Scientist: The target is a WYL domain-containing protein from Burkholderiales.
Target sequence: MITTIALNELSAAQRRRLAYIEFRVWFYGEVTRKNVLDRFDLATAAGTRDMALYRELAPQNVLYEGKAYRYRSTFTPLFEHREERVLAMLTAGFGEGEPAPLAESLPNAVPARLNQPPLDTLATVTRAIHGGYPLRLTYHSMKTGAVPREIVPHALVDSGLRWHARAYDRTKGEFRDLVLTRMEKVEPIDREDGQYRVQAHELRAADAQWQKVITLELVPHPAHPHPSSIARDFGMGAGGSLQVTLRAAVAGYVLRQWQVDCSPDARLSGRDFRLWLANTTQLQGIDNAVLAPGFV
Starting minibinder, 73 residues: MKELKRPLTVKLEDGSTLTIPAGTEPFSVLPMSDDPNMAIAFFRYKGYKLNILAKYDPDKGEYKVLDVDVVKE

The two are predicted to dock like this:
Amino acid sequence: MITTIALNELSAAQRRRLAYIEFRVWFYGEVTRKNVLDRFDLATAAGTRDMALYRELAPQNVLYEGKAYRYRSTFTPLFEHREERVLAMLTAGFGEGEPAPLAESLPNAVPARLNQPPLDTLATVTRAIHGGYPLRLTYHSMKTGAVPREIVPHALVDSGLRWHARAYDRTKGEFRDLVLTRMEKVEPIDREDGQYRVQAHELRAADAQWQKVITLELVPHPAHPHPSSIARDFGMGAGGSLQVTLRAAVAGYVLRQWQVDCSPDARLSGRDFRLWLANTTQLQGIDNAVLAPGFV
Amino acid sequence: MKELKRPLTVKLEDGSTLTIPAGTEPFSVLPMSDDPNMAIAFFRYKGYKLNILAKYDPDKGEYKVLDVDVVKE
Repeated sequence: MITTIALNELSAAQRRRLAYIEFRVWFYGEVTRKNVLDRFDLATAAGTRDMALYRELAPQNVLYEGKAYRYRSTFTPLFEHREERVLAMLTAGFGEGEPAPLAESLPNAVPARLNQPPLDTLATVTRAIHGGYPLRLTYHSMKTGAVPREIVPHALVDSGLRWHARAYDRTKGEFRDLVLTRMEKVEPIDREDGQYRVQAHELRAADAQWQKVITLELVPHPAHPHPSSIARDFGMGAGGSLQVTLRAAVAGYVLRQWQVDCSPDARLSGRDFRLWLANTTQLQGIDNAVLAPGFV
Repeated sequence: MKELKRPLTVKLEDGSTLTIPAGTEPFSVLPMSDDPNMAIAFFRYKGYKLNILAKYDPDKGEYKVLDVDVVKE
């Protein structure tokens, strides 16, 4: 006789490890015992037990293949996952475990983001990023309305306002940032479909804007009467400047979010621009530089 | 697995030990679907809940405990 075990029969520590197993299956499409051992510094037998226990609790979620548990389309989460914690784990490697609120927090005012992707949409995209395979979806374009797309996603991008998947857009023939909340009916292309094969020009390595790294020199705005206060505020040190290295693919988003005057003549002086981009020529040839304030 | 064949000693978070006697019966057993010689067994003893990974040793006719997780009820 096989008896189902309730999650509350497990220790909090063990539930945290099972939630991590589920997170990897859902958002990466796979989990290995080594992933669990490394994350939690476990002995081999403890990792074996936790992996096996997850499969026995959620056989619809995983299948064992190639020494890994792999995502199944019958997946139904055992644990609660929150979009913000999931995105933190995917991009920064923290936000561990079961998403339980603290009993108390400091008084605060942290508004929710308006533009939170549904977990199913996010997971379908992140599995494709990890697995390197294409997707079909309906995209709600702000210019044309709902249109079909085929994409090869390769990265997540936070513009400060919303999350994007950076992808080769087969419909447009170029790399683009697609807003996750504008995606609908996101599905893997079937492995037996002739459109499943990913070409070399569709991969992250071929994304010139992603591969290009630039260094921005940020200085106190020339029109500001208190440059030393700005330098202190941004930690500029004795040199009076801040150098920031980033991918060209995100430069326009970051400069807009930071409210940097990127005009060559520093014409955006005023209440909103404390910083000026001293080396504006670095933005030449960058696709999203149009987002940078004052850049021609 | 019907019972522990040997006493099982575990170390608790406070550094003390708990010994579960031979003959103690699990309240639930989950056989592993990919290894018929392995099971996860669950015990309650003296206000603690335990789950163990055990592997059947056919030479000795008994399960060997490979790992234990313990939590206070």
Structures and binding verdicts alike are computed: each verdict is a prediction resting on a modelled interface, not a measurement. The first candidate carries two changes, Ile40→Lys on strand 4 and Leu53→Lys on strand 5. How does it fare?

Colleague: Predicted binding is much weaker, so the parent sequence stays as it is. In the parent, Ile40 packs against the target's Arg49, Ala52 and Leu53, while the binder's Leu53 covers the target's Ala45, Thr48 and Arg49. With both lysines in place, the model no longer settles on a reliable pose. A likely reason is that two positive charges replace greasy side chains next to a target arginine. The changes came together, so neither can be blamed alone.

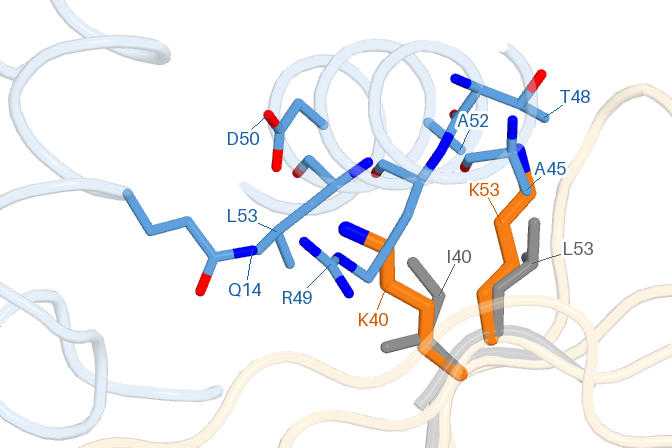
Close-up of Ile40→Lys and Leu53→Lys, laid onto the earlier pose, with the old side chains gray, the new ones orange and the target's Gln14, Ala45, Thr48, Arg49, Asp50, Ala52 and Leu53 blue. In every panel, a dashed line is a polar contact in that particular model; a bond that most other predictions lack is treated as absent in the text.

Scientist: Next is a single change on strand 5, Asn51→Glu. Does a negative charge help there?

Colleague: No, it is predicted to bind worse, and the parent sequence is kept. Asn51 hydrogen-bonds to the target's Gln14 and Arg49. Glu51 keeps the bond to Gln14 and forms a salt bridge with Arg49, which looks like a gain. Yet the binder's Asp69 loses its hydrogen bond to the target's Ser11 and its salt bridge with Arg17. Perhaps the new charge pair costs more among its neighbours than it brings.

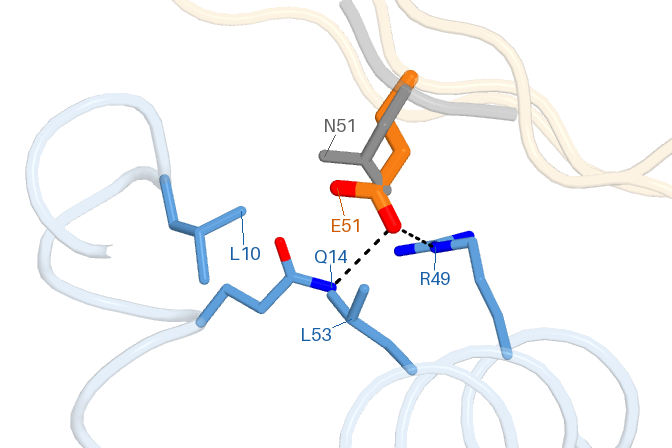
Close-up of Asn51→Glu beside the target's Leu10, Gln14, Arg49 and Leu53.

Scientist: This candidate has three changes: Phe27→Tyr and Ser28→Arg on strand 3, and Asp34→Glu in the loop after it. What do they do together?

Colleague: Together they are predicted to be advantageous, and this becomes the parent sequence. Phe27 hardly met the target, whereas Tyr27 hydrogen-bonds to Glu9. Ser28 rested on Ile5; Arg28 instead pairs with the oppositely charged Glu56. Asp34 had a salt bridge with Arg55, and Glu34 trades it for contacts with Tyr64 and Tyr69. Ser33 loses its hydrogen bonds to the target, so the gain is not free. It may come from the added polar and charged contacts, but the three shares can't be separated here.

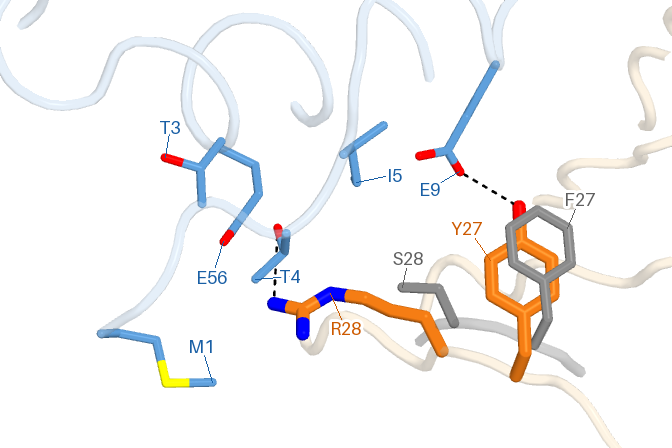
Close-up of Ser28→Arg and Phe27→Tyr beside the target's Met1, Thr3, Thr4, Ile5, Glu9 and Glu56.

Scientist: On strand 6, Asp67→Ser and Val71→Ile are tried as a pair. One removes a charge, the other adds bulk. What happens?

Colleague: The modelled interaction gets weaker, and the pair is dropped. Asp67 packs on the target's Ala45 and Ala46 and forms a salt bridge with Arg49; Ser67 keeps only Ala45 and a hydrogen bond to Arg49. Val71 touches Leu10 and Ser11, while Ile71 reaches only Ser11. Contacts thin out at both positions, so the loss can't be assigned to either.

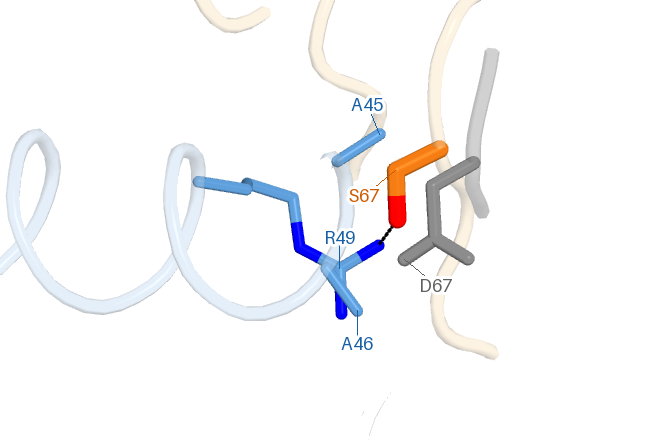
Close-up of Asp67→Ser beside the target's Ala45, Ala46 and Arg49.

Scientist: Back on strand 5, Leu53→Phe swaps one greasy side chain for a larger, aromatic one. Better cover?

Colleague: This change is expected to reduce affinity, so leucine stays. Oddly, Phe53 packs on the same target residues as Leu53 did: Ala45, Thr48 and Arg49. The contacts therefore don't explain the drop. The bulkier ring may simply fit less well, but that is a guess.

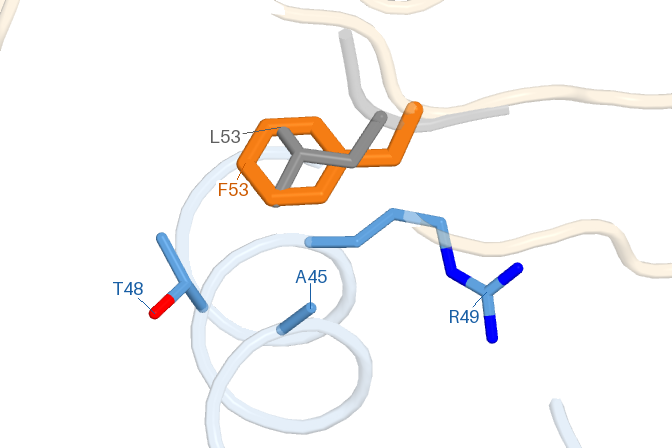
Close-up of Leu53→Phe beside the target's Ala45, Thr48 and Arg49.

Scientist: What about Gly61→Lys, on strand 6?

Colleague: It is predicted to be tolerated, with binding about the same, and it isn't carried forward. Neither Gly61 nor Lys61 has a steady contact with the target. Arg28 picks up a hydrogen bond to the backbone of the target's Thr4, with no visible benefit. A side chain this far from the target probably has little to act on.

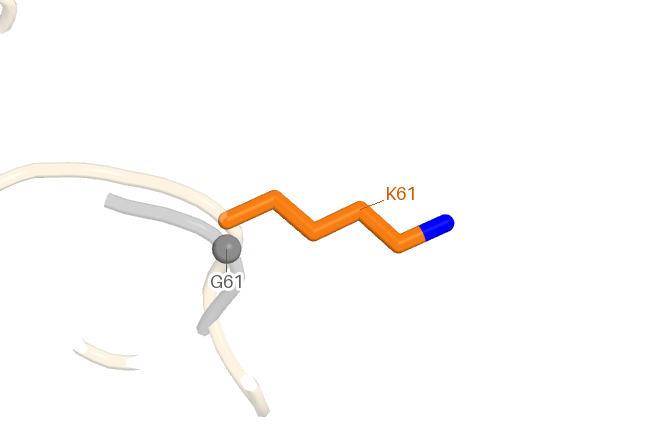
Close-up of Gly61→Lys, with no target residue close enough to be drawn.

Scientist: Three changes again: Tyr27→His and Leu30→Arg on strand 3, with Leu66→Trp on strand 6. Is the interface still there?

Colleague: Hardly: predicted binding is much weaker, and the model finds no dependable pose. The parent sequence stands. It has Tyr27 hydrogen-bonded to the target's Glu9, Leu30 packed on Ile5 and Glu56, and Leu66 only grazing Ala45. Putting a charge where Leu30 meets Ile5 is a plausible cause, but the three changes can't be told apart.

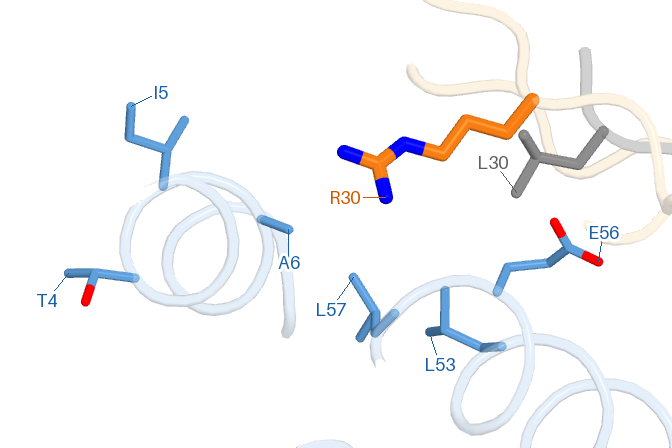
Close-up of Leu30→Arg beside the target's Thr4, Ile5, Ala6, Leu53, Glu56 and Leu57.

Scientist: Arg28→Ser undoes one of the three changes adopted earlier. Does the arginine matter?

Colleague: Not much, it seems: binding is predicted to be about the same, and the parent sequence keeps Arg28. The salt bridge to the target's Glu56 disappears, and Ser28 goes back to packing on Ile5. Elsewhere, Ser33 regains a hydrogen bond to Glu56 and Asp69 a salt bridge with Arg17, which may make up for the loss. It also suggests that Arg28 was not the main source of the earlier gain.

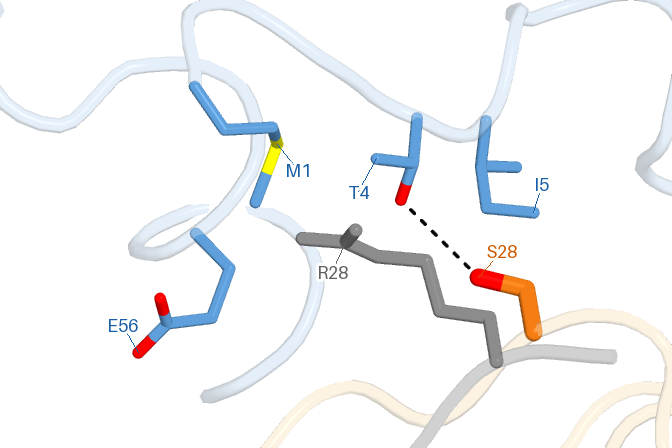
Close-up of Arg28→Ser beside the target's Met1, Thr4, Ile5 and Glu56.

Scientist: Leu30→Asn now tests that strand 3 position alone, with a polar but uncharged side chain. Is it accepted?

Colleague: It is predicted to be damaging, and Leu30 stays. Asn30 gains a hydrogen bond to the target's Glu56 and still packs on it, but the contact with Ile5 is gone. The likely reading is that a polar side chain suits this partly greasy spot less well than leucine does.

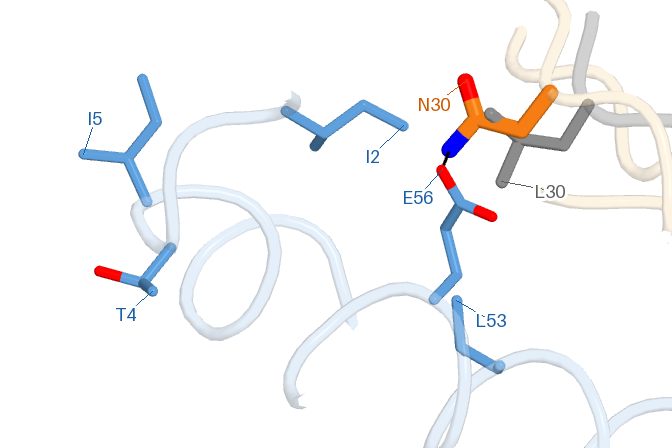
Close-up of Leu30→Asn beside the target's Ile2, Thr4, Ile5, Leu53 and Glu56.

Scientist: Val71→Ala trims the strand 6 position where isoleucine was tried. What does less bulk do?

Colleague: It is expected to enhance affinity, and the candidate becomes the parent sequence. Val71 packs on the target's Leu10 and Ser11; Ala71 keeps only Ser11. The gains lie elsewhere: Arg28 forms a salt bridge with Glu9, Asp69 forms one with Arg17, and Lys49 hydrogen-bonds to the backbone of Asn8. A smaller side chain may let these neighbours sit better.

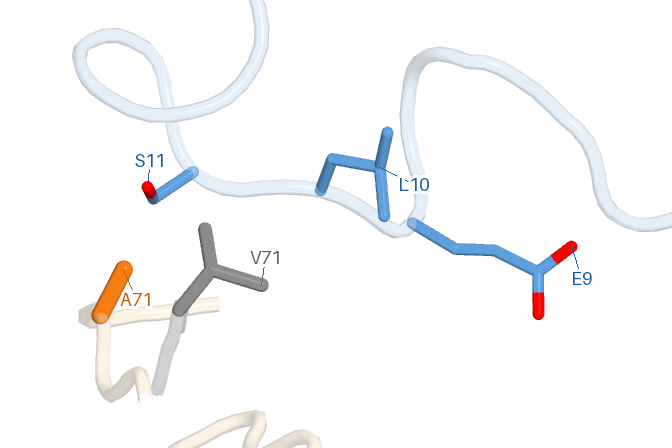
Close-up of Val71→Ala beside the target's Glu9, Leu10 and Ser11.

Scientist: Asp67→Ser returns, this time with Ser33→Lys in the loop. Does the new partner alter the verdict?

Colleague: Yes, this pair is predicted to bind better and is adopted. The contacts don't say why. Ser33 barely met the target's Arg55 and Glu56, and Lys33 places a like charge close to Arg55. Ser67 again swaps the salt bridge with Arg49 for a hydrogen bond and keeps Ala45 but not Ala46. At least Ser67 is compatible with a better design, though its own share is unknown.

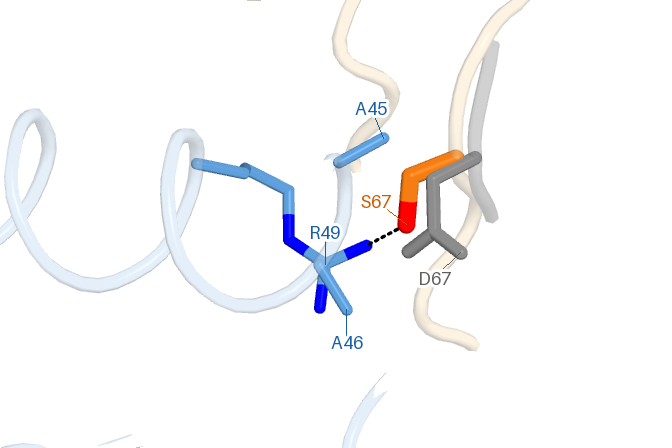
Close-up of Asp67→Ser beside the target's Ala45, Ala46 and Arg49.

Scientist: Phe42→Gln on strand 4 comes with Val68→Ile on strand 6. Can the aromatic ring be spared?

Colleague: Not in this pair: the modelled interaction gets far weaker, no trustworthy pose emerges, and the parent sequence is unchanged. Phe42 packs on the target's Ile5 and Leu53, while Val68 scarcely meets Arg49. Losing a greasy side chain from a greasy contact is the likelier problem, though this pair alone can't prove it.

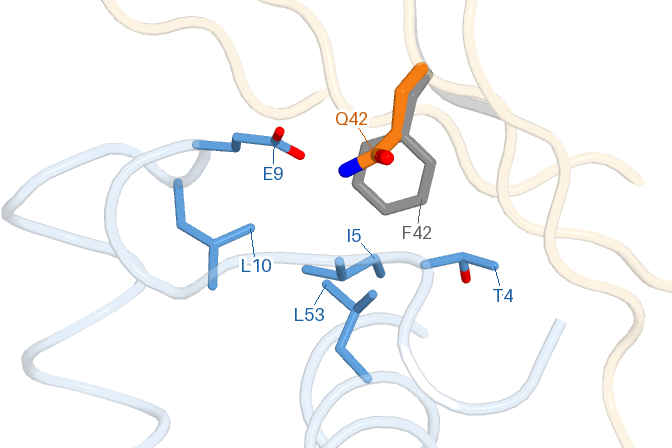
Close-up of Phe42→Gln beside the target's Thr4, Ile5, Glu9, Leu10 and Leu53.

Scientist: Asn51→Phe puts an aromatic ring where glutamate was tried before. Does greasy work better than charged?

Colleague: No, predicted binding is much weaker, and Asn51 remains. Its hydrogen bonds to the target's Gln14 and Arg49 vanish, and Phe51 packs on Glu9 and Leu10 instead. Tyr27 also loses its bond to Glu9, and Asp69 its bond to Ser11. A phenylalanine side chain can't replace asparagine's hydrogen bonds, which probably explains much of the fall.

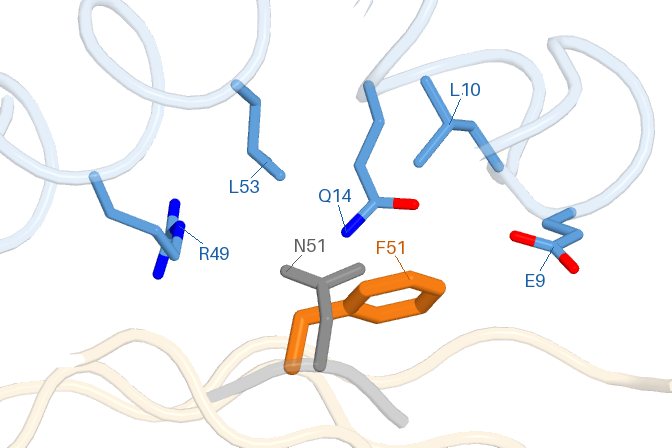
Close-up of Asn51→Phe beside the target's Glu9, Leu10, Gln14, Arg49 and Leu53.

Scientist: Leu30→Gln is paired with Glu34→Arg, which reverses a charge in the loop. How does that go?

Colleague: Badly: it is predicted to bind much worse, and neither change is kept. Gln30 holds on to the target's Glu56 but loses Ile5. Glu34 has a salt bridge with Arg55 and a hydrogen bond to Tyr69; Arg34 has only packing on Tyr64. Swapping an acid for a base beside Arg55 probably hurts, but the share of each change is open.

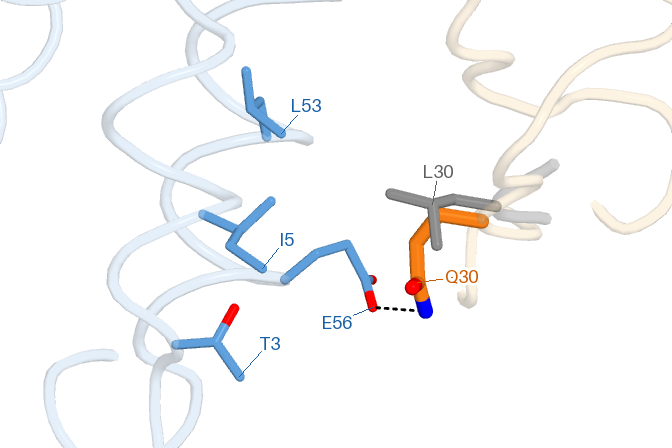
Close-up of Leu30→Gln beside the target's Thr3, Ile5, Leu53 and Glu56.

Scientist: Phe42→Glu tests the strand 4 position by itself. Was the phenylalanine really needed?

Colleague: The predictions say so: this single change is expected to reduce affinity greatly, and Phe42 stays. Its packing on the target's Ile5 and Leu53 is lost, Glu42 finds no steady contact, and the binder takes up a different pose. A charged side chain is presumably a poor match for those two greasy residues.

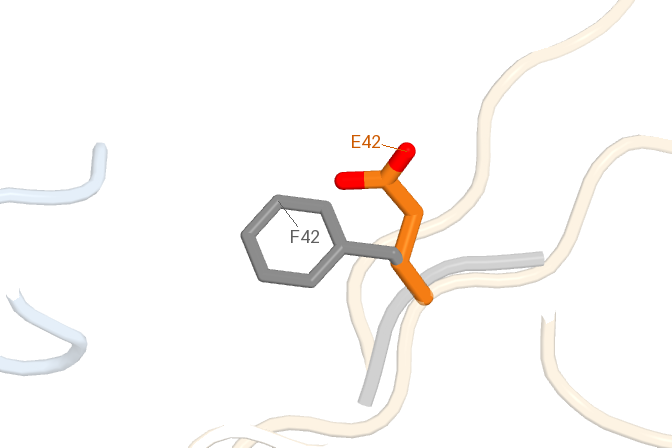
Close-up of Phe42→Glu, with the old binder laid onto the new pose and no target residue close enough to be drawn.

Scientist: Met32→Val in the loop and Ile52→Ala on strand 5 both trim greasy side chains. Is anything lost?

Colleague: Some contacts are, yet predicted binding is stronger, and both changes are adopted. Val32 packs on the target's Ala52 just as Met32 did. The binder's Ile52 barely touched Arg49, and its replacement touches nothing steadily. Pro31 gains packing on Glu56 and Glu34 on Tyr69, while Leu30 loses Ile5 and Ile40 loses Arg49. That mixed balance doesn't clearly explain the improvement.

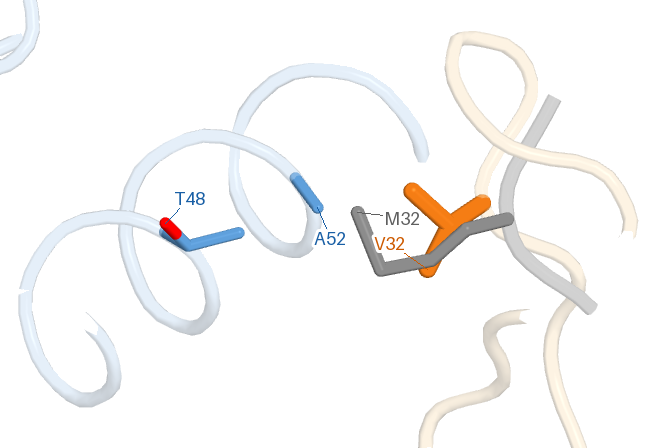
Close-up of Met32→Val beside the target's Thr48 and Ala52.

Scientist: Which design comes out on top, then?

Colleague: This last one, which is predicted to bind far better than the starting design.
Final sequence: MKELKRPLTVKLEDGSTLTIPAGTEPYRVLPVKEDPNMAIAFFRYKGYKLNALAKYDPDKGEYKVLSVDVAKE

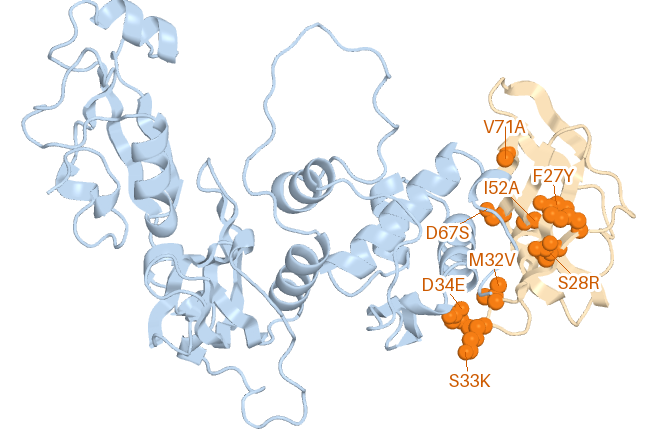
The whole final complex, with the target pale blue, the binder pale orange and the side chains that differ from the start shown as orange spheres.

Scientist: So what does this target want from a binder?

Colleague: The predictions favor a greasy core with polar contacts around it. Leu30, Phe42 and Leu53 are the best-supported core positions, since each loses out in a single-change test: Leu30 to asparagine, Phe42 to glutamate, Leu53 even to phenylalanine. Phe42 matters in those tests although the final model shows no clear contact for it. Ile40 probably belongs with them, but it was only changed alongside Leu53.

Position 51 wants a small, neutral side chain that can hydrogen-bond to the target's Gln14; glutamate is worse there and phenylalanine much worse. Position 71 favors little bulk, with alanine beating valine.

Around the core, an acid at position 34 suits the target's Arg55, and Tyr27 can bond to Glu9, though both rest on combined changes. Asp69, never varied, reaches Ser11, Arg17 and Arg49 and looks worth keeping. Position 28 accepts serine or arginine about equally. Lys33 with Ser67, and Val32 with Ala52, are favored only as pairs.

What to avoid is charge in the greasy core, extra bulk at positions 53 and probably 71, and any trade of Asn51's hydrogen bonds for a greasy ring.